Interviewer: The target is a PAS domain-containing protein from Halomonas sp., with this sequence: MSIGPVELAHFWDLSPTGHAVVDEHGILLAANRTLANWMEEPPAALIGSPASELFTPTSRVLYLGLLAYRLAVGSRAEEIHLELAIPGGIPMPVLCSGRRIRYQGAHLVLLTLQEFSRKHAFEKEILEARQASEQHLKQREAR

The starting minibinder is: MTQEEVYEKLKKPLKLFKKKPKEVVLEAMKKVLKQFNKKYGKVFSEKEVDYILKAAKKEMKKMEKKKKK

Predicted complex (target, then binder):
Amino acid sequence: MSIGPVELAHFWDLSPTGHAVVDEHGILLAANRTLANWMEEPPAALIGSPASELFTPTSRVLYLGLLAYRLAVGSRAEEIHLELAIPGGIPMPVLCSGRRIRYQGAHLVLLTLQEFSRKHAFEKEILEARQASEQHLKQREAR
Amino acid sequence: MTQEEVYEKLKKPLKLFKKKPKEVVLEAMKKVLKQFNKKYGKVFSEKEVDYILKAAKKEMKKMEKKKKK
């Protein structure tokens, strides 16, 4: 069996992980079918928009302030928890990783977005309940 | 694991932006990041904290422009 460039492009599109290519200005140059399906848009509709706009406002802060910074200084960012802003739906938690590369005299960022499982979201709720007890008391006392 | 907790704790200050000055929201976010570093060890460098706060400031400016329009 021989796997060439055409087949690899097709496999990228079918990957269970979301994939994107972002230019040095933060603009989406490519998105695979999986990511586009999550966003409920064709890939062509995502291209040309800032990659940060894939995410909720809180996630944009971490995307721009943490993930992008780590890519700039170390060319890699691993497993940053973000949420995709789903049109008309509940925000979708993902683990976002990235790598900065050089291509034709410019820098590009390759992003992967891995969907969280419901089991993982449940574990997060348990941890939140423990931490939120102190803040619940403050909230009630502030009135 | 620990980044899940940071994400959730940062939601609260950003929700308050509608009701509080940007400086108050930024200070609350800074306190969250400092408390997180104390609780779990230095997870964020000083430069990372600075960049997160810069990004938050920019995001809040975007929110102000949309309210004016």
């Amino acid at each position: 069996m021989s796997i060439g460039p055409v087949e690899l492009a097709h496999f990228w599109d079918l990957s269970p992980t979301g994939h994107a290519v972002v230019d040095e200005h933060g603009i989406l140059l490519a998105a695979n079918r999986t990511l586009a399906n999550w966003m409920e848009e064709p890939p062509a509709a995502l291209i040309g928009s800032p990659a940060s706009e894939l995410f909720t406002p809180t996630s944009r802060v971490l995307y721009l302030g943490l993930l992008a910074y780590r890519l700039a200084v170390g060319s890699r960012a691993e497993e940053i928890h973000l949420e995709l802003a789903i049109p008309g739906g509940i925000p979708m938690p993902v683990l976002c990783s990235g790598r900065r590369i050089r291509y034709q005299g410019a820098h590009l960022v390759l992003l992967t977005l891995q969907e969280f499982s419901r089991k993982h979201a449940f574990e997060k709720e348990i941890l939140e309940a423990r931490q939120a007890s102190e803040q619940h008391l403050k909230q009630r006392e502030a009135r | 694991m620990t980044q899940e907790e940071v994400y959730e704790k940062l939601k609260k200050p950003l929700k308050l932006f509608k009701k509080k000055p940007k400086e108050v929201v930024l200070e609350a976010m800074k306190k969250v990041l400092k408390q997180f570093n104390k609780k779990y060890g230095k997870v964020f460098s000083e430069k990372e904290v600075d960049y997160i706060l810069k990004a938050a400031k920019k995001e809040m400016k975007k929110m102000e422009k949309k309210k004016k329009k």

Designer: All structures and outcomes here come from computed predictions, and none from measurement.

Interviewer: What does the binder mutation K11T do?

Designer: It scores far above the start and becomes the reference. In the binder's first helix, lysine packs against target T58 and forms a salt bridge with target E83. Threonine keeps only the packing, and binder E8 no longer sits near the like-charged E83. A compact side chain may fit better here.

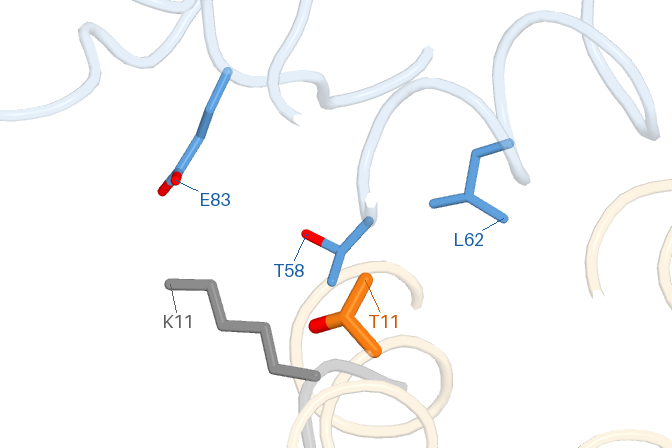
K11T beside target T58, L62 and E83, with the old side chain gray, the new one orange and target residues blue. Only one of the repeated predictions is pictured each time, with dashes for its possible hydrogen bonds; only those that persist from model to model count as bonds in the text.

Interviewer: And E4Y, earlier in that helix?

Designer: It scores level with the reference, so E4 stays. Tyrosine keeps glutamate's contact with target H81 and also reaches target F116, but the extra aromatic packing brings no predicted gain.

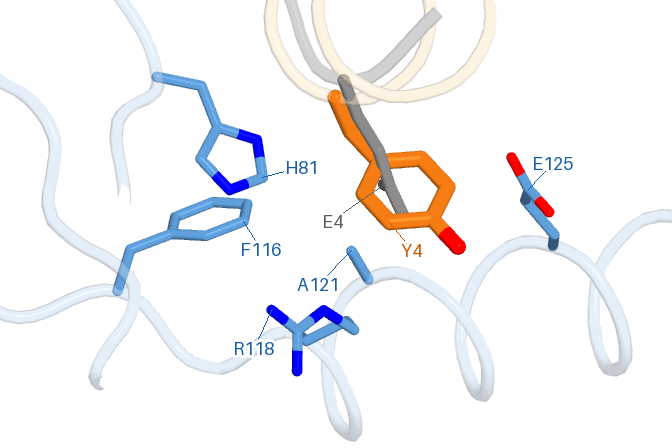
E4Y near target H81, F116 and R118.

Interviewer: What about Q3L, in the opening loop?

Designer: That scores far below the reference. Glutamine rests against target E79, whereas with nonpolar leucine the binder has no reliable predicted placement. That one contact doesn't explain so large a drop.

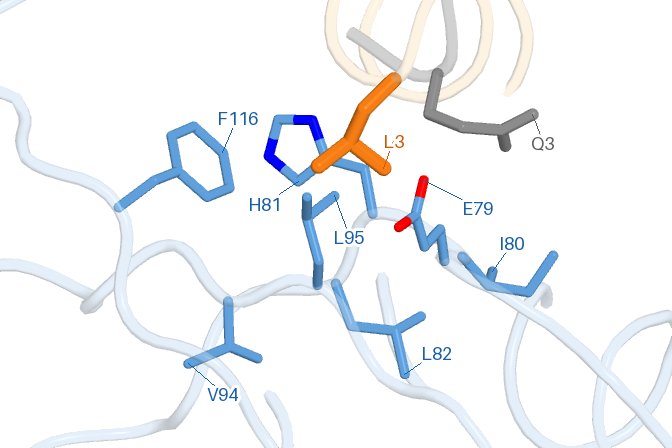
Q3L near target E79 and I80, overlaid on the earlier pose.

Interviewer: How do Y7H, L14M and Y51H fare together?

Designer: Far below the reference, with no dependable pose. In the reference's first helix, Y7 hydrogen-bonds to target S59 and E83, and L14 lies against target T58 and V61. Y51, in the third helix, covers target G65 and Y69. Any of these changes could be responsible.

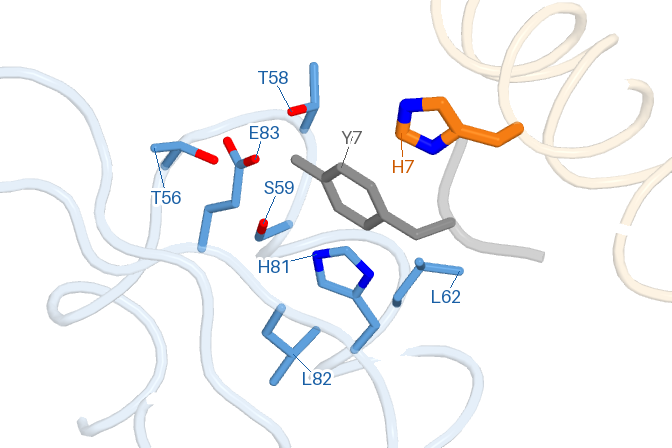
Y7H near target S59, L62 and E83, overlaid on the earlier pose.

Interviewer: Next, E4G with I52L and A56M?

Designer: The trio scores far below the reference and cannot be placed with confidence. Glycine removes the side chain touching target H81. In the third helix, I52 fits against target G65 and L66, and A56 against target V61. Reshaping that patch may crowd it, though no mutation is isolated.

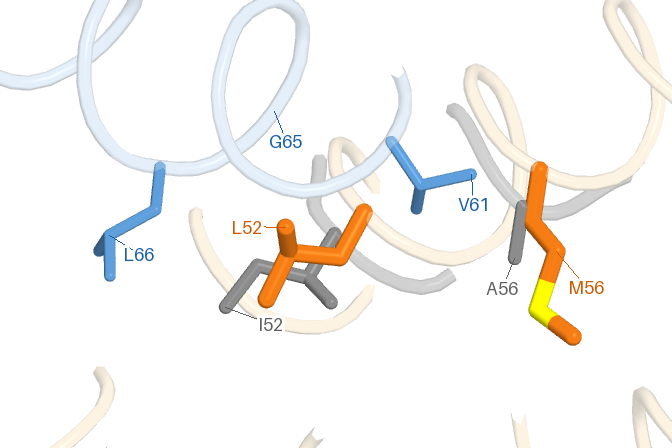
I52L and A56M near target V61, G65 and L66.

Interviewer: Suppose Q3L and Y7H are combined with K47G?

Designer: This scores above the reference, and all three carry forward. Binder position 3 shifts from target E79 to I80, a nonpolar partner for leucine. H7 keeps the hydrogen bond to target S59 and loses the one to E83, while packing against both, plus T58, L62 and H81. Glycine at 47, in the third helix, all but gives up target Y69.

Elsewhere, binder T11 now hydrogen-bonds to target T58, and binder K62 pairs with target E53. No single mutation earns the credit, and leucine's effect evidently depends on its surroundings.

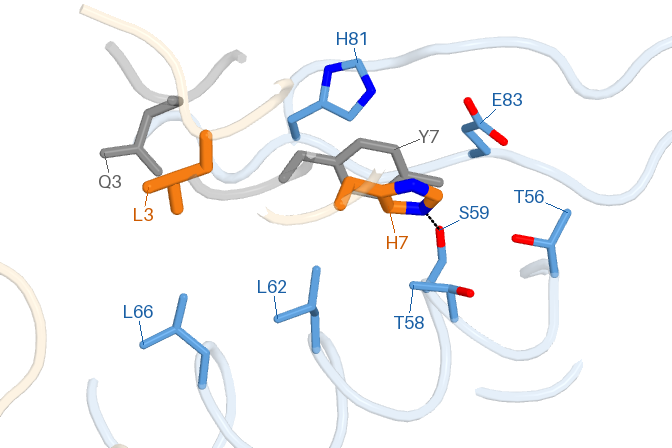
Y7H and Q3L, with target T58, S59, L62, H81 and E83.

Interviewer: What does E4Y do on this background?

Designer: Now it scores below the reference. Here E4 has a salt bridge with target R118, which uncharged tyrosine cannot keep, although it still touches target H81 and F116. Binder K62 also loses target E53. The missing charge pairs may contribute.

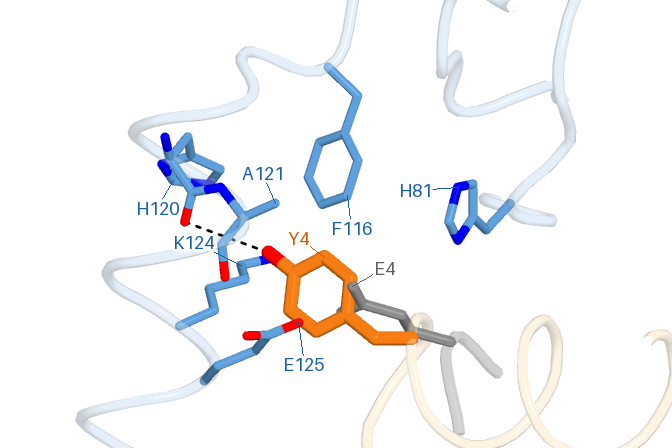
E4Y near target H81 and F116, with the old binder overlaid on the new pose.

Interviewer: And E5D, L14M and A56G?

Designer: They come in below the reference. Neither acid at position 5, in the first helix, holds a steady contact. Methionine at 14 keeps target P57 but trades T58 for V61, which glycine at 56 hardly reaches. The bridge from binder K62 to target E53 goes too, so the cause is unclear.

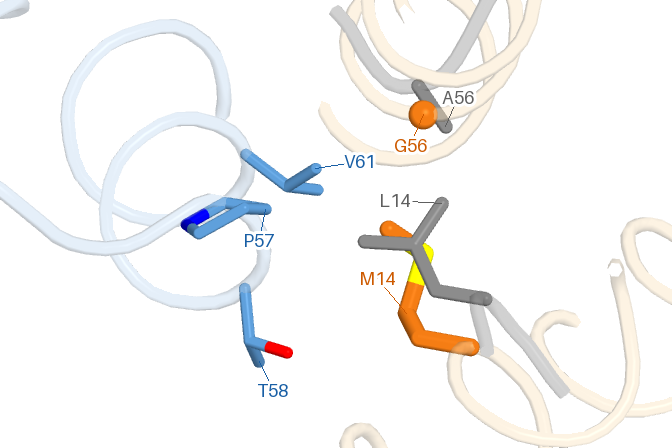
L14M and A56G beside target P57, T58 and V61.

Interviewer: What about A56G alone?

Designer: It falls far below the reference. Without alanine's methyl group, contact with target V61 nearly vanishes. Binder H7 also loses target H81, and binder L14 and E59 lose target P57. The methyl probably helps seat the helix, which glycine may also make floppier.

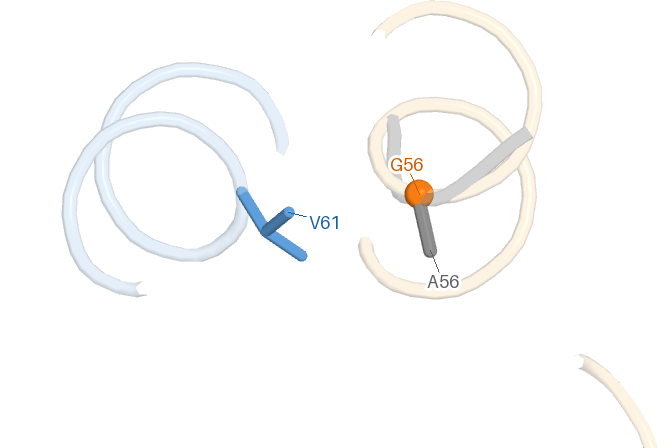
A56G facing target V61.

Interviewer: And L14M alone?

Designer: Also far below the reference. Leucine sits against target P57 and T58, while the longer, more flexible methionine yields no trustworthy pose. The contacts don't explain why this mutation and A56G each cost more alone than together with E5D.

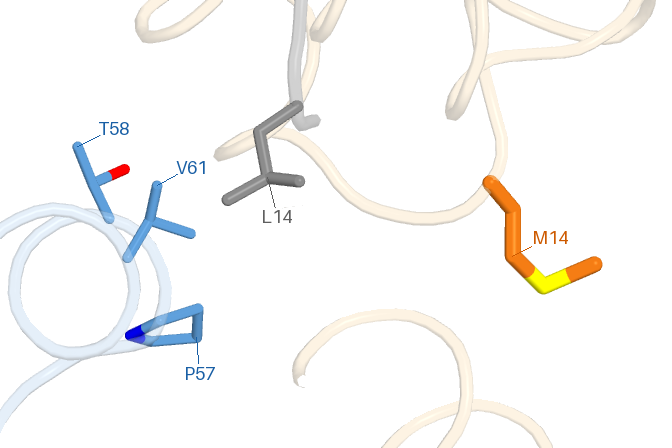
L14M near target P57, T58 and V61, overlaid on the earlier pose.

Interviewer: What comes of E4Y, Y51H and K62R?

Designer: They score about even with the reference, which stays. Tyrosine at 4 retains only target H81. Histidine at 51 preserves the packing on target G65 and Y69, so a smaller ring seems acceptable here. Arginine at 62, in the third helix, loses the bridge to target E53 and remains near the positive target R60. Neither lost salt bridge looks indispensable.

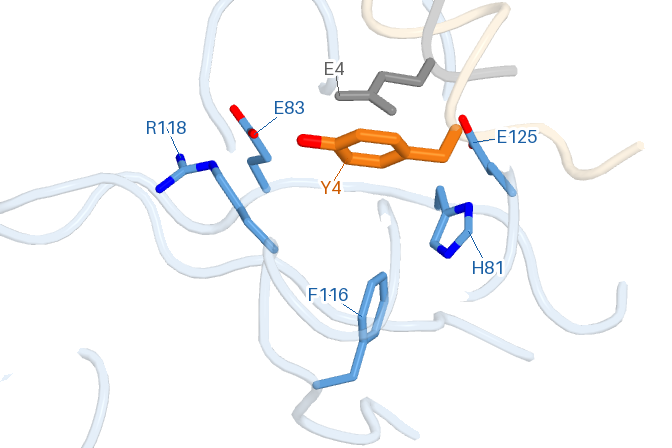
E4Y near target H81, F116 and R118.

Interviewer: How about G47M, I52N and A56I?

Designer: That set scores far below the reference, and its placement is uncertain. Methionine adds bulk where glycine only grazes target Y69. Asparagine makes the position facing target G65 and L66 polar, and isoleucine enlarges the one facing target V61. Their effects can't be separated.

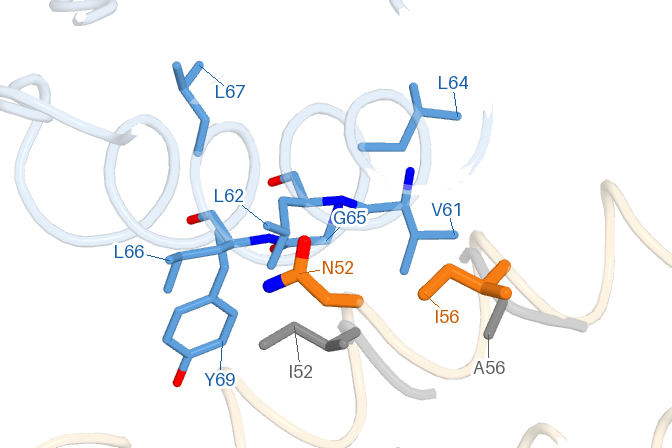
I52N and A56I near target V61, G65 and L66, overlaid on the earlier pose.

Interviewer: What if T11K restores the original lysine?

Designer: The design drops far below the reference. Threonine's hydroxyl hydrogen-bonds to target T58, and with lysine no convincing pose emerges. This agrees with the first step: a short side chain appears to suit this spot.

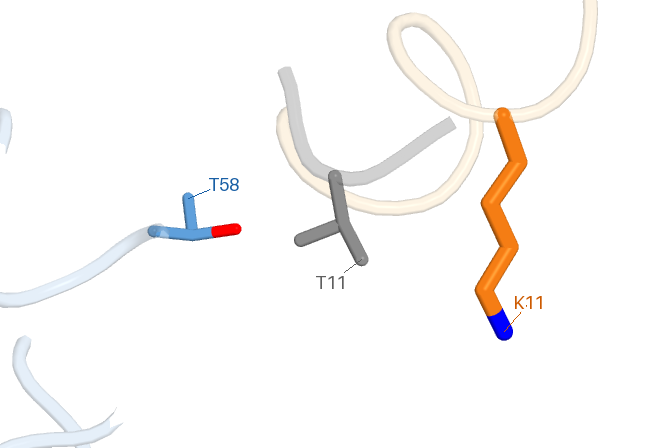
T11K beside target T58, overlaid on the earlier pose.

Interviewer: And T11K with E48Q and A56L?

Designer: Again the score is far below the reference, without a reliable pose. Glutamine removes the charge that E48, in the third helix, pairs with target R70, and leucine adds bulk opposite target V61. T11K does comparable damage alone, so this says little about the other two.

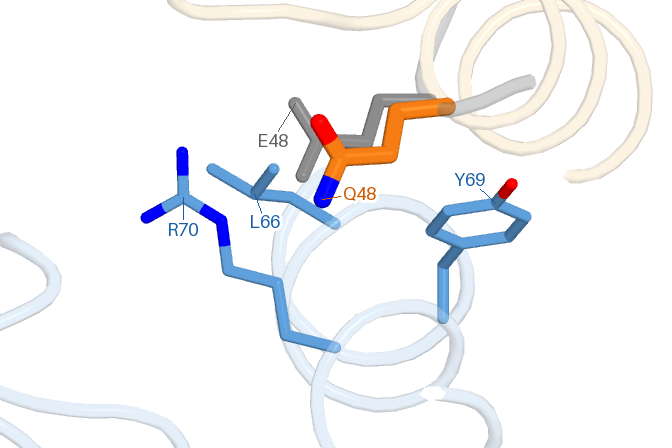
E48Q near target L66, Y69 and R70, overlaid on the earlier pose.

Interviewer: Where do E4A, T11H and E48D land?

Designer: Far below the reference, with the binder's position unresolved. Alanine cannot pair with target R118, histidine replaces threonine with a ring beside target T58, and aspartate shortens the acid facing target R70. Each could contribute.

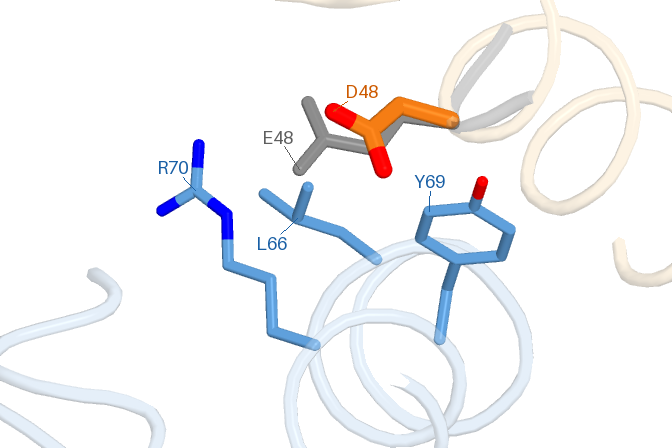
E48D near target L66, Y69 and R70, overlaid on the earlier pose.

Interviewer: What does E48D do by itself?

Designer: It scores far below the reference. Aspartate keeps the salt bridge with target R70 and the contact with Y69, but loses glutamate's packing against target L66 and R70. The extra methylene seems to matter, since the charge alone isn't enough.

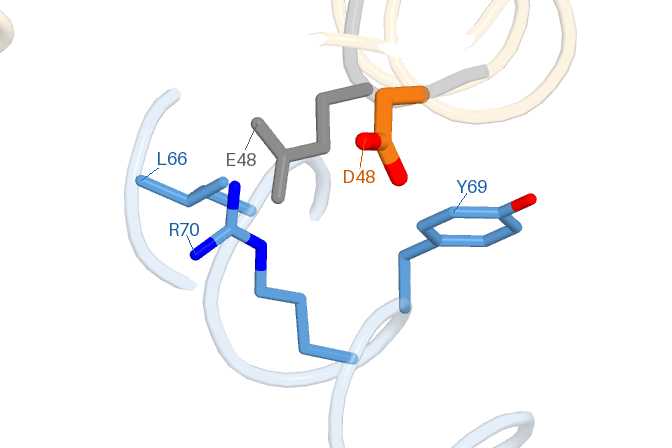
E48D beside target L66, Y69 and R70.

Interviewer: And I52L, A56V and K62Q together?

Designer: They rank far below the reference and give no firm placement. Leucine moves the branch point facing target G65 and L66, valine adds bulk at target V61, and glutamine gives up the charge paired with target E53. Crowding is plausible but unproven.

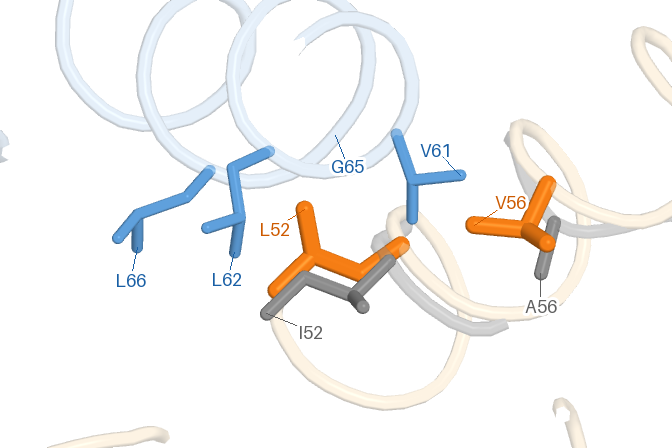
I52L and A56V near target V61, G65 and L66, overlaid on the earlier pose.

Interviewer: What about M29G, in the second helix?

Designer: Its score is far below the reference, and the pose becomes unreliable. Methionine only brushes target V61, so that contact hardly explains it. M29 may support the binder's own fold, which glycine would loosen.

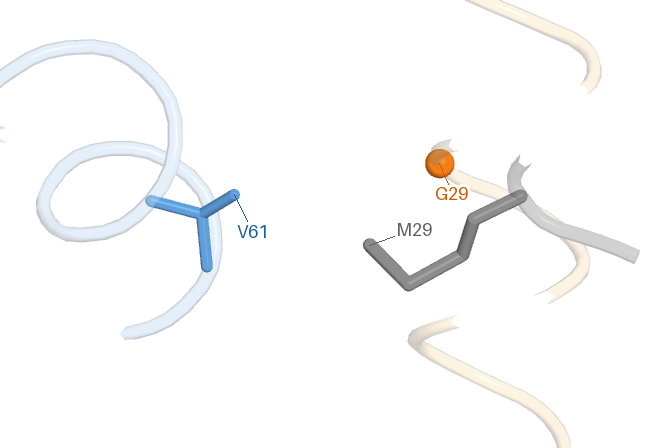
M29G near target V61, overlaid on the earlier pose.

Interviewer: And A55S, in the third helix?

Designer: Serine scores far below the reference. Alanine nestles against target V61 and L64. Serine keeps V61 and hydrogen-bonds to the backbone of target G65, but loses L64. Meanwhile binder T11 loses its hydrogen bond to target T58, and binder H7 its packing on target T58 and S59. The new polar contact may shift the binder's seating.

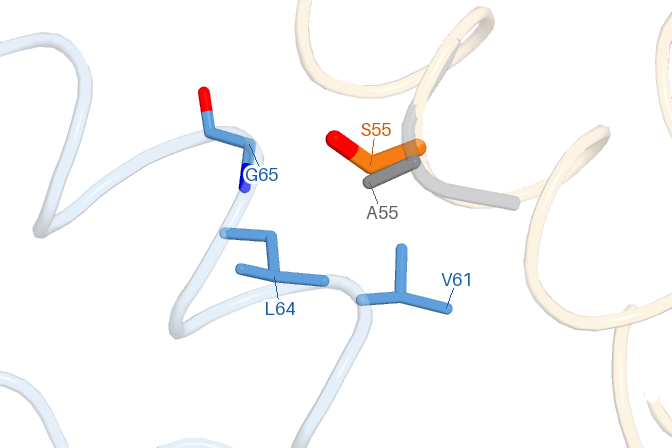
A55S beside target V61, L64 and G65.

Interviewer: Which design comes out best?

Designer: The reference from step six, carrying Q3L, Y7H, K11T and K47G. It scores far above the start, with a confidently predicted interface: MTLEEVHEKLTKPLKLFKKKPKEVVLEAMKKVLKQFNKKYGKVFSEGEVDYILKAAKKEMKKMEKKKKK

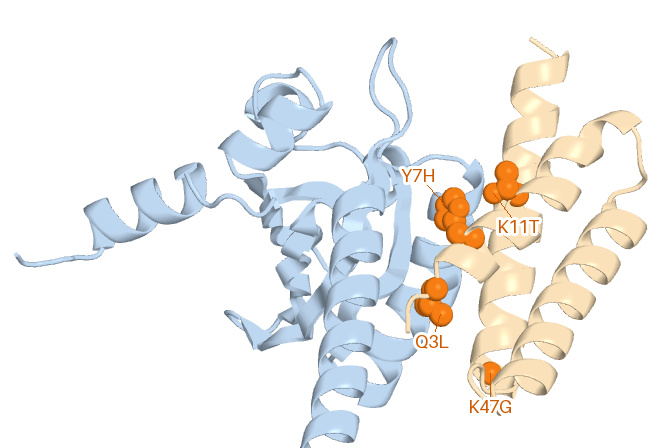
The whole final complex, with the target pale blue, the binder pale orange and side chains that differ from the start as orange spheres.

Interviewer: So what does this target want from a binder?

Designer: The predictions favor two helices lying against the target's stretch from P57 to R70. On the binder's first helix, they favor a short, polar threonine at 11 for target T58, and leucine at 14 for target P57 and T58. Histidine at 7 spans target S59, L62 and H81, though its gain comes only alongside Q3L and K47G. Glutamate at 4 is a reasonable partner for target R118.

On the third helix, they favor glutamate at 48, long enough to pack on target L66 while pairing with R70, and small, nonpolar alanines at 55 and 56 against target V61. Isoleucine at 52 and a ring at 51 cover target G65, although neither position is changed alone.

They argue against lysine at 11, methionine at 14, aspartate at 48, serine at 55, and glycine at 29 or 56. Larger residues at 56 also look risky, but appear only in combinations. Overall, close fit seems to count for more than an added hydrogen bond or salt bridge.